# Designing a nanobody against ferrous iron transport protein A

The target is ferrous iron transport protein A from Caulobacteraceae, possibly a single domain of it: MSNVIQLSEARVGDRGVITHVGGGRMGEHDSELERRLLELGFVEGAQVHLIHQGIVRRDPIALRVDDMTVALRRREAANLTIQLNGPFAEAAE

The starting nanobody, numbered sequentially along the chain like the target, is: QVQLQESGGGLVQPGGSLRLSCAASGRASDDDVYGWFRQAPGKGREFVASILEAVNIIDYTDSVKGRFTISRDNAKNTMYLQMNNLKPEDTATYYCARFRPGYGNSFNSPYAHWGQGTQVTVSS

Computed backbone of the complex, before any changes:
């Protein structure tokens, strides 16, 4: 049962695949932000993993995008739609 | 496995400075989050500062902002907390912590690794 969410709604530990870039529910288009997101590797099909967030305000968020680590504010991440993988289970070591 | 060892605590007068160190052993990743927490007698452990150096995400609790600075040595495996303009309210045992990426970023994380603590006492 995977869910489709905006990346801005993700919690630390969530993993997913980008399904859409841009055109958030607010309808505002920011072509410069979309271009920067694409240049950072946030493209359809890319794997993302939310690995950390600011402890006080839960912002910015740190994301692993394929092999890169990138920081975004949640407002910026609202421009990324992801399909969540199943619940992330902590690996038994 | 990871082991963390704090040092640099002590007794200091109000207005003074101390520099805490946290030496980490074992494998390190630039995606690891390091933090400082403190616990005063009779109180819960509270967040002080954290750093994720890979993307320069640095946080401080409001009461220490402007007075404390968290940093990491470029040679890695050692984190510091520079504490300036110390106040009696800063008196506590200070713990460093390392959090695995993606498993939580609070003192309640089951995958956090903690040091043994170092005492900081600020009194006139």
């Amino acid at each position: 049962m995977s869910n489709v969410i905006q990346l801005s709604e993700a919690r630390v530990g969530d993993r997913g695949v980008i399904t859409h870039v841009g055109g958030g529910r607010m309808g505002e288009h920011d072509s410069e932000l979309e271009r920067r997101l694409l240049e950072l590797g946030f493209v359809e099909g890319a794997q993302v993993h939310l690995i950390h967030q600011g402890i006080v305000r839960r912002d910015p968020i740190a994301l692993r995008v394929d092999d890169m680590t990138v920081a975004l504010r949640r407002r910026e991440a609202a421009n990324l739609t992801i399909q969540l993988n199943g619940p992330f289970a902590e690996a038994a070591e | 496995q990871v082991q963390l060892q704090e040092s640099g605590g002590g007794l200091v007068q109000p207005g003074g400075s101390l520099r805490l160190s946290c030496a980490a052993s074992g494998r390190a990743s630039d995606d690891d989050v390091y933090g400082w927490f403190r616990q005063a007698p009779g109180k819960g452990r509270e967040f002080v500062a954290s750093i994720l150096e890979a993307v320069n995400i640095i946080d401080y609790t409001d009461s220490v902002k402007g007075r404390f600075t968290i940093s990491r040595d470029n040679a890695k495996n050692t984190m510091y907390l520079q504490m300036n303009n110390l106040k009696p309210e800063d008196t506590a045992t200070y713990y460093c912590a390392r959090f695995r990426p993606g498993y939580g970023n609070s003192f309640n994380s089951p995958y956090a690794h903690w040091g043994q603590g170092t005492q900081v006492t600020v009194s006139s």

All structures and binding effects described here are computed, not measured.

## Around target His52 and Thr69

The first candidate, p.Val33Tyr/p.Asn105Leu, comes out far behind the starting design in the prediction. Binder Val33, in CDR1, originally rests against target His52, while Asn105 in CDR3 only grazes target Val12 and Gln53. The variant cannot be placed reliably on the target. A tyrosine ring may be too large for valine's space, though the leucine could also contribute.

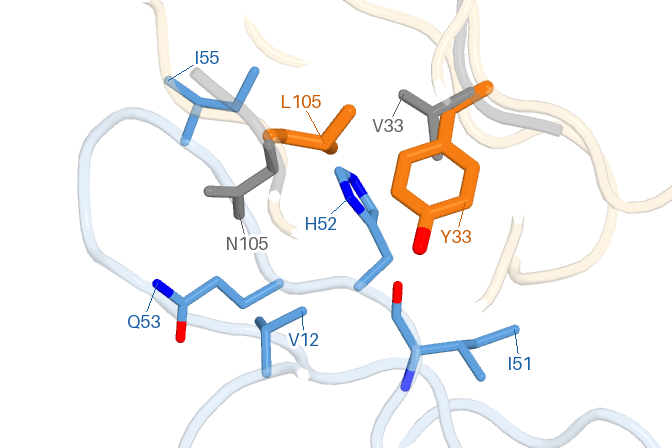
The p.Val33Tyr/p.Asn105Leu variant overlaid on the earlier pose near target Val12, His52 and Gln53, with old side chains gray, new ones orange and target residues blue. Throughout, dashed lines are the polar contacts of just the one model drawn; the description keeps to bonds found in a majority of the models.

With p.Val33Phe/p.Arg100Gln, predicted binding is greatly reduced, and again no dependable pose emerges. Binder Arg100 in CDR3 has no lasting target contact to lose, which points suspicion at the aromatic ring introduced beside target His52. The starting design remains the baseline, the best design so far.

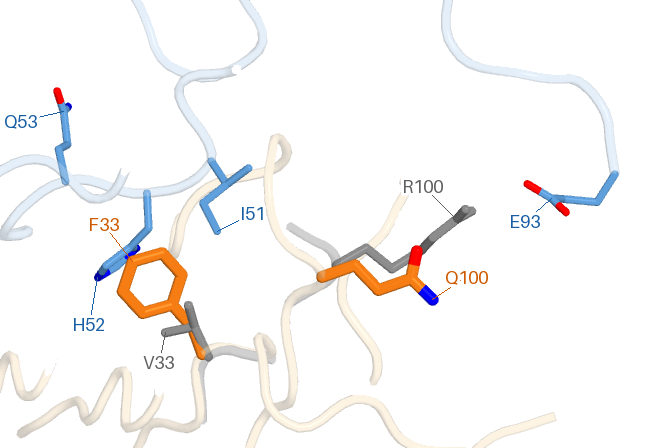
The p.Val33Phe/p.Arg100Gln variant superimposed on the earlier pose, with target Ile51, His52, Gln53 and Glu93.

The pair p.Ala54Ile/p.Gly104Ser is expected to help a great deal. In CDR2, binder Ala54 makes no consistent contact, whereas the longer, branched isoleucine reaches Thr69 on a target strand. Binder Asp31 loses its hydrogen bond to that threonine, and Ser104 in CDR3 skims target Val12 just as the glycine does. Added nonpolar packing is a plausible source of the gain, although neither replacement is tested alone. Both enter the baseline.

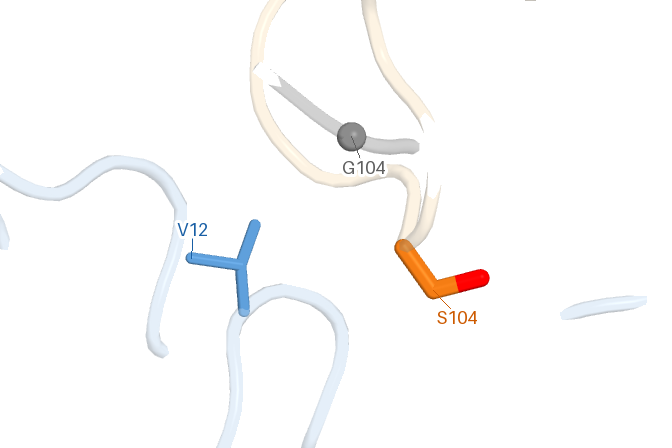
The p.Gly104Ser replacement beside target Val12.

## The target's Gly54–Val56 loop and nearby strands

Predicted binding drops sharply with p.Val33Thr/p.Asp59Tyr, which yields no trustworthy pose. In the baseline, binder Asp59 in CDR2 lies against target Gly54, Ile55 and Val56 and hydrogen-bonds to the backbone of Ile55 and Val56. A compact carboxylate is well suited to accepting bonds from a loop's backbone amides, and tyrosine is unlikely to reproduce that geometry. Threonine, meanwhile, keeps valine's shape but brings a hydroxyl toward target His52. Either change could be responsible.

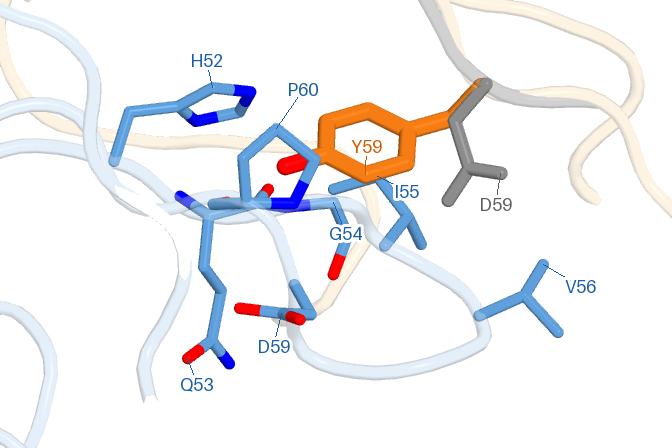
The p.Asp59Tyr replacement overlaid on the earlier pose, by target Gly54, Ile55 and Val56.

The candidate p.Asp59Leu/p.Tyr103Ile falls far behind in the prediction, with its placement uncertain. Leucine is close to aspartate in shape, but its side chain cannot hydrogen-bond to the target loop. Since binder Tyr103 in CDR3 only brushes target Val12 in this baseline, the missing carboxylate seems the likelier cause.

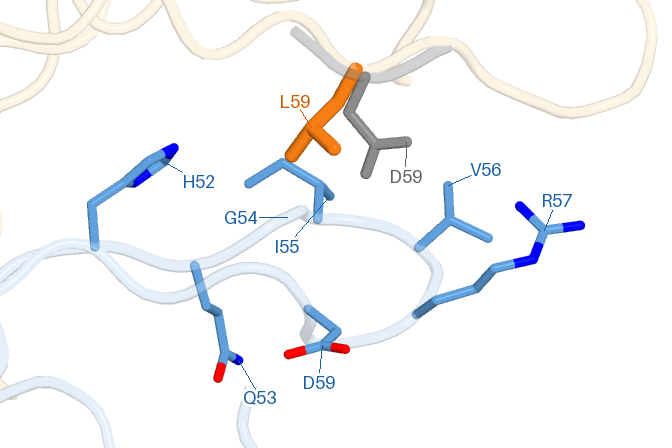
The p.Asp59Leu replacement set onto the earlier pose, with target Gly54, Ile55, Val56 and Arg57.

For p.Phe99Gly/p.Tyr111Ala, the expected harm is large. Neither of these binder CDR3 positions holds a persistent target contact before or after, so contacts do not explain the result. Removing both aromatic rings may deprive the loop of internal support, and glycine adds flexibility.

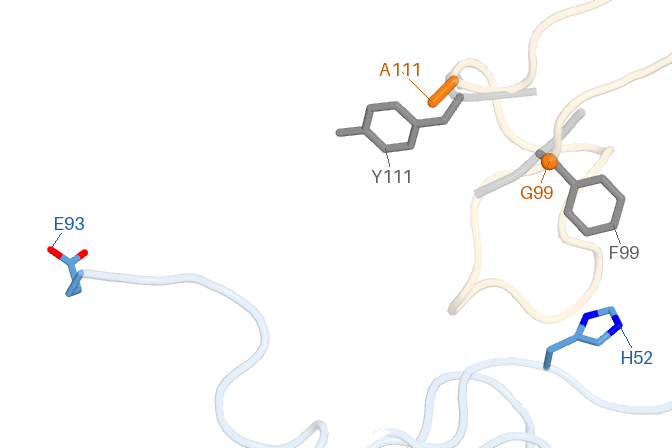
The p.Phe99Gly/p.Tyr111Ala replacements, with target His52 and Glu93.

Next, p.Asp31Gln/p.Asp59Asn greatly reduces predicted binding and leaves the pose unresolved. Binder Asp31 in CDR1 forms a salt bridge with target Arg64, which neutral glutamine cannot do. Asparagine at binder position 59 keeps the size of aspartate but trades an acceptor oxygen for a donor group, probably a poorer match for the target loop's backbone. The effects of the lost charges cannot be separated. The baseline still carries only p.Ala54Ile/p.Gly104Ser.

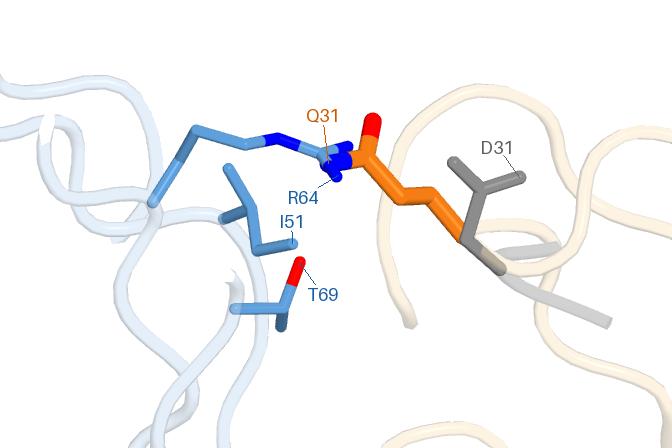
The p.Asp31Gln replacement overlaid on the earlier pose, near target Ile51, Arg64 and Thr69.

## Around target Ile51, Arg64 and the C-terminal tail

In the prediction, p.Phe99Gln/p.Tyr103Phe comes out behind. Binder position 99 stays out of regular contact, and Phe103 lightly touches target Ile51 as well as Val12. Binder Asn105 even gains a hydrogen bond to the backbone of target Gln53 and settles against Ile55. These additions do not account for a decline. As with the earlier glycine, losing the Phe99 ring might weaken CDR3 from within.

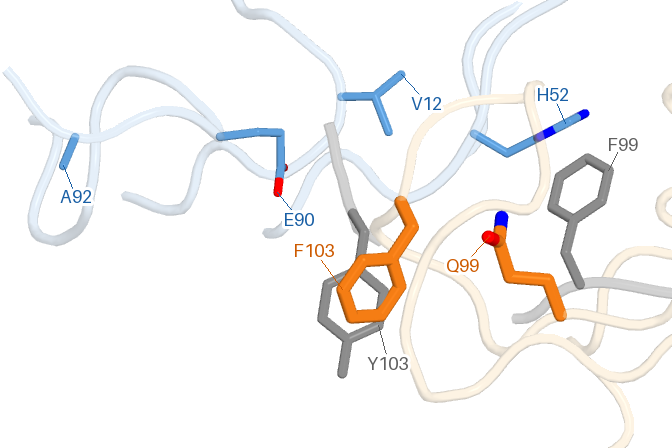
The p.Phe99Gln/p.Tyr103Phe replacements, with target Val12, His52, Glu90 and Ala92.

The combination p.Pro101Leu/p.Tyr103Ser is expected to hurt badly. Binder Pro101 in CDR3 sits against target Ile51. Leucine keeps that contact and extends to His52, while Ser103 gives up the tyrosine's faint touch on Val12. Touching more of the target is evidently not enough. Proline restricts the backbone, and may help position neighboring binder Gly102 for its backbone hydrogen bond with target Ile51.

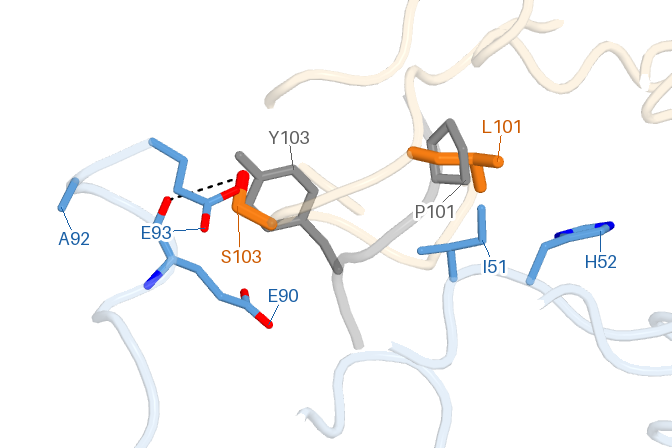
The p.Pro101Leu/p.Tyr103Ser replacements, with target Ile51, His52 and Glu90.

With p.Asp31Glu/p.Asp32Tyr in CDR1, predicted binding is improved. Binder Glu31 only grazes target Arg64, so the salt bridge is gone, and Tyr32 lightly meets target Glu93 where Asp32 has no regular partner. Elsewhere, binder Tyr103 now lies against target Glu90, and binder Tyr111 against target Ala92. The gain may come indirectly from this engagement of the target's tail, though chain ends are often mobile and such contacts deserve caution. Both replacements are carried forward.

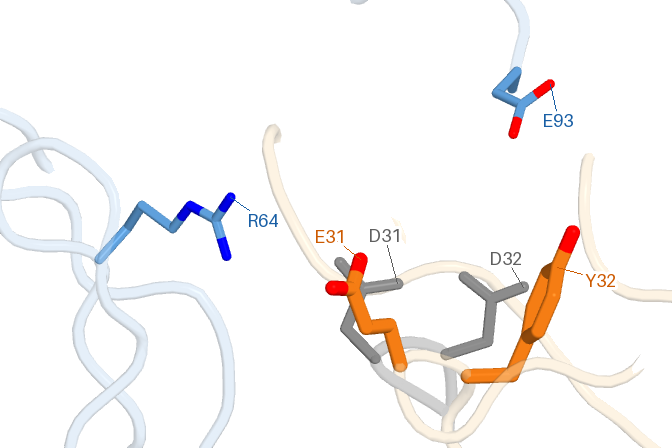
The p.Asp31Glu/p.Asp32Tyr replacements, with target Arg64 and Glu93.

Against this new baseline, p.Pro101Arg/p.Asn105Gln comes out far behind in the prediction, and no reliable pose is found. Binder Asn105 has only a marginal contact with target Glu90 at stake. Replacing Pro101, however, puts a long, charged side chain where a rigid ring meets nonpolar target Ile51. Together with the leucine result, this suggests that proline's shape matters.

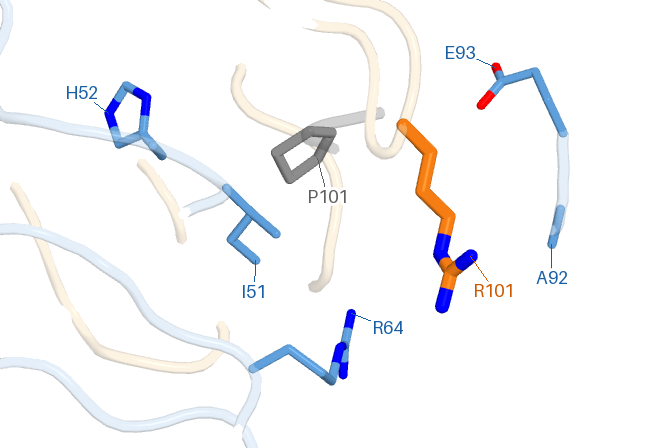
The p.Pro101Arg replacement, with target Ile51, His52, Arg64 and Glu93.

Predicted binding is reduced by p.Tyr103Gly/p.Phe107Trp. In this baseline, binder Tyr103 has a backbone hydrogen bond to target His49 besides its contact with Glu90, whereas glycine merely skims target Gly13 and His49. Binder Trp107 in CDR3 touches target Ile55 as lightly as phenylalanine does. Binder framework residue Phe47 also parts from target Val56, and binder Tyr111 from target Ala92. The larger ring apparently buys nothing to offset these losses.

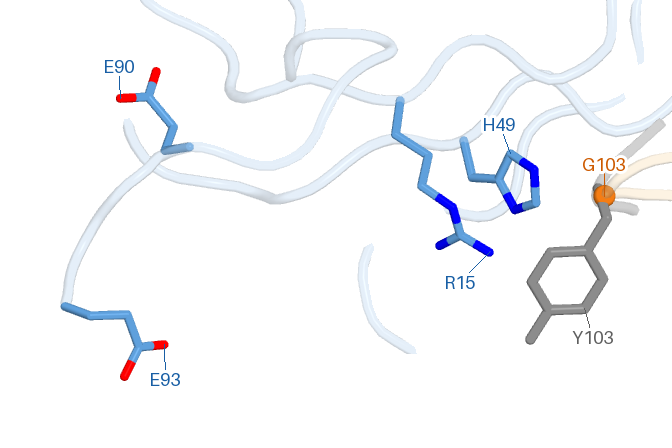
The p.Tyr103Gly replacement, with target Arg15, His49, Glu90 and Glu93.

The replacements p.Arg100Ile/p.Gly102Asn are expected to hurt. Binder Arg100 now forms a salt bridge with target Glu93, and binder Gly102 bonds backbone to backbone with target Ile51. Neither new residue keeps a stable contact, and the tail contacts of binder Tyr103 and Tyr111 disappear too. Isoleucine cannot pair with an acid, and a side chain at position 102 may obstruct the close approach that glycine allows.

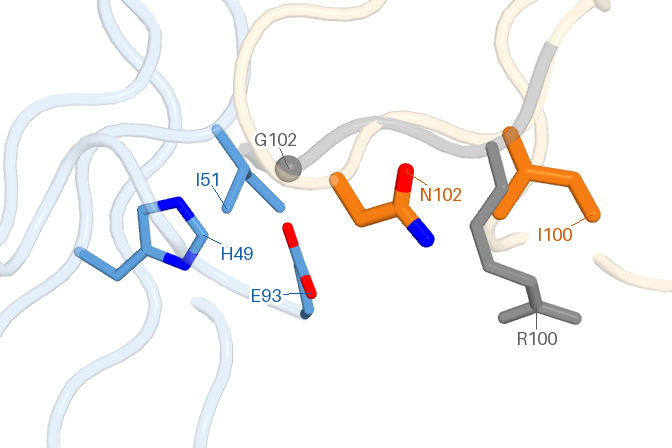
The p.Arg100Ile/p.Gly102Asn replacements, with target His49, Ile51 and Glu93.

## The Gly54–Val56 loop and the strands bearing Arg15 and His49

A large fall in predicted binding follows p.Asp59Leu/p.Tyr111Phe, whose position on the target is undetermined. Phenylalanine retains the ring of binder Tyr111, which rests on target Ala92, but leucine again cannot supply Asp59's hydrogen bonds to the target loop. Every candidate that replaces binder Asp59 loses a dependable pose, whatever the accompanying change, which strongly suggests that this residue is an anchor.

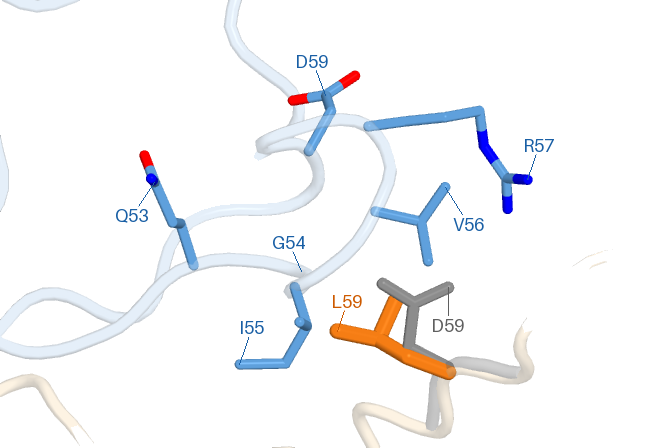
The p.Asp59Leu replacement superimposed on the earlier pose, beside target Gln53, Gly54, Ile55 and Val56.

The prediction puts p.Tyr103Glu/p.Asn105His behind the baseline. Binder Glu103 makes a salt bridge with target Arg15, but the tyrosine's backbone bond to His49 and its contact with Glu90 are lost. Binder His105 leans on target Val12, where asparagine only grazes Glu90, and binder Tyr111 leaves target Ala92. The new charge pair seems insufficient to pay for this rearrangement.

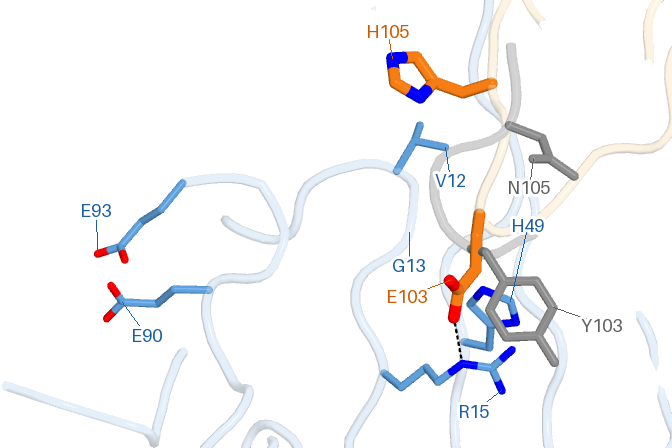
The p.Tyr103Glu/p.Asn105His replacements, with target Val12, Arg15, His49 and Glu90.

With p.Gly102Ser/p.Ser104Ala, predicted binding is reduced. Binder Ser102 loses the glycine's backbone hydrogen bond with target Ile51, and Ala104 drops a faint contact with target Glu90. Serine and asparagine both forfeit the Ile51 bond, so even a small side chain may be too much here, perhaps because the loop needs a conformation that glycine adopts most easily. The baseline stays as it is.

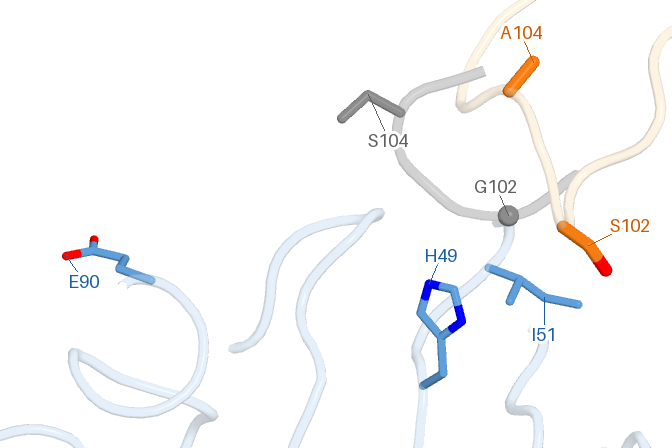
The p.Gly102Ser/p.Ser104Ala replacements, with target His49, Ile51 and Glu90.

The candidate p.Ile57Met/p.Tyr103Asp comes out ahead in the prediction. In CDR2, binder Ile57 lies against target Pro60, Ile61, Ala62 and Ala71, while the more flexible methionine keeps Pro60 and turns toward His52 and Gln53. Binder Asp103 forms a salt bridge with target Arg15 and, unlike glutamate, preserves the backbone hydrogen bond to His49. The shorter acid may allow both at once, though methionine could equally drive the gain. Contacts from binder positions 103 and 111 to target Glu90 and Ala92 are lost, suggesting that they are dispensable. Both replacements are kept.

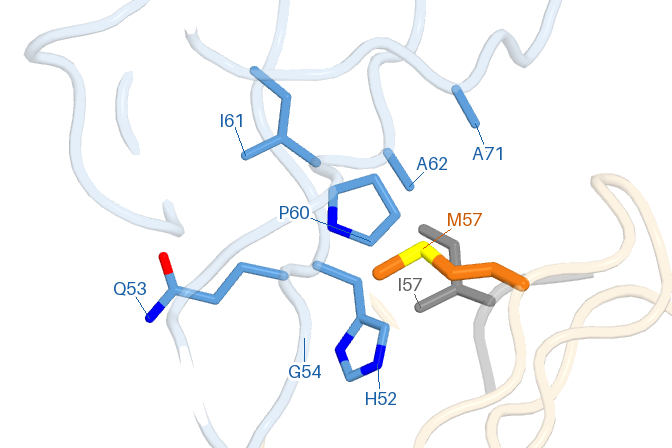
The p.Ile57Met replacement, with target His52, Gln53, Pro60, Ala62 and Ala71.

## The whole interface

The best design overall carries p.Asp31Glu/p.Asp32Tyr/p.Ala54Ile/p.Ile57Met/p.Tyr103Asp/p.Gly104Ser. It comes out far ahead of the starting nanobody in the prediction, and its interface is modelled with confidence.

Its sequence is: QVQLQESGGGLVQPGGSLRLSCAASGRASDEYVYGWFRQAPGKGREFVASILEIVNMIDYTDSVKGRFTISRDNAKNTMYLQMNNLKPEDTATYYCARFRPGDSNSFNSPYAHWGQGTQVTVSS

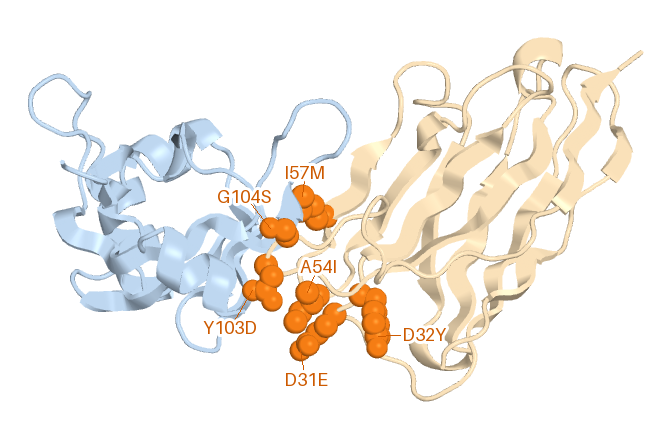
The whole final complex, with the target pale blue, the binder pale orange and side chains that differ from the start as orange spheres.

The predictions favor a binder that grips exposed target backbone. That means aspartate at binder position 59 for the target's Ile55–Val56 loop, and glycine at 102 for target Ile51, with Pro101 beside it. A short acid at binder position 103 appears to suit target Arg15 while keeping the backbone bond to His49.

Around these anchors, the models favor nonpolar side chains. Binder Val33, Leu52, Met57 and Phe99 gather around target His52. Binder Ile54 and Val55 cover target Thr69, with Val55 extending to Val70 and Ala71, while binder Phe47 and Phe107 meet target Ile55. At the edge, binder framework residue Asp62 pairs with target Arg57, although binder Lys65 puts a like charge nearby, and neither position is tested.

Because every replacement comes paired with another, these preferences remain inferences. The predictions argue against replacing binder Asp59, Pro101 or Gly102, crowding position 33 with an aromatic ring, or removing the ring of Phe99. They give less reason to preserve the salt bridge to target Arg64 or the contacts with the target's tail at Glu90 and Ala92.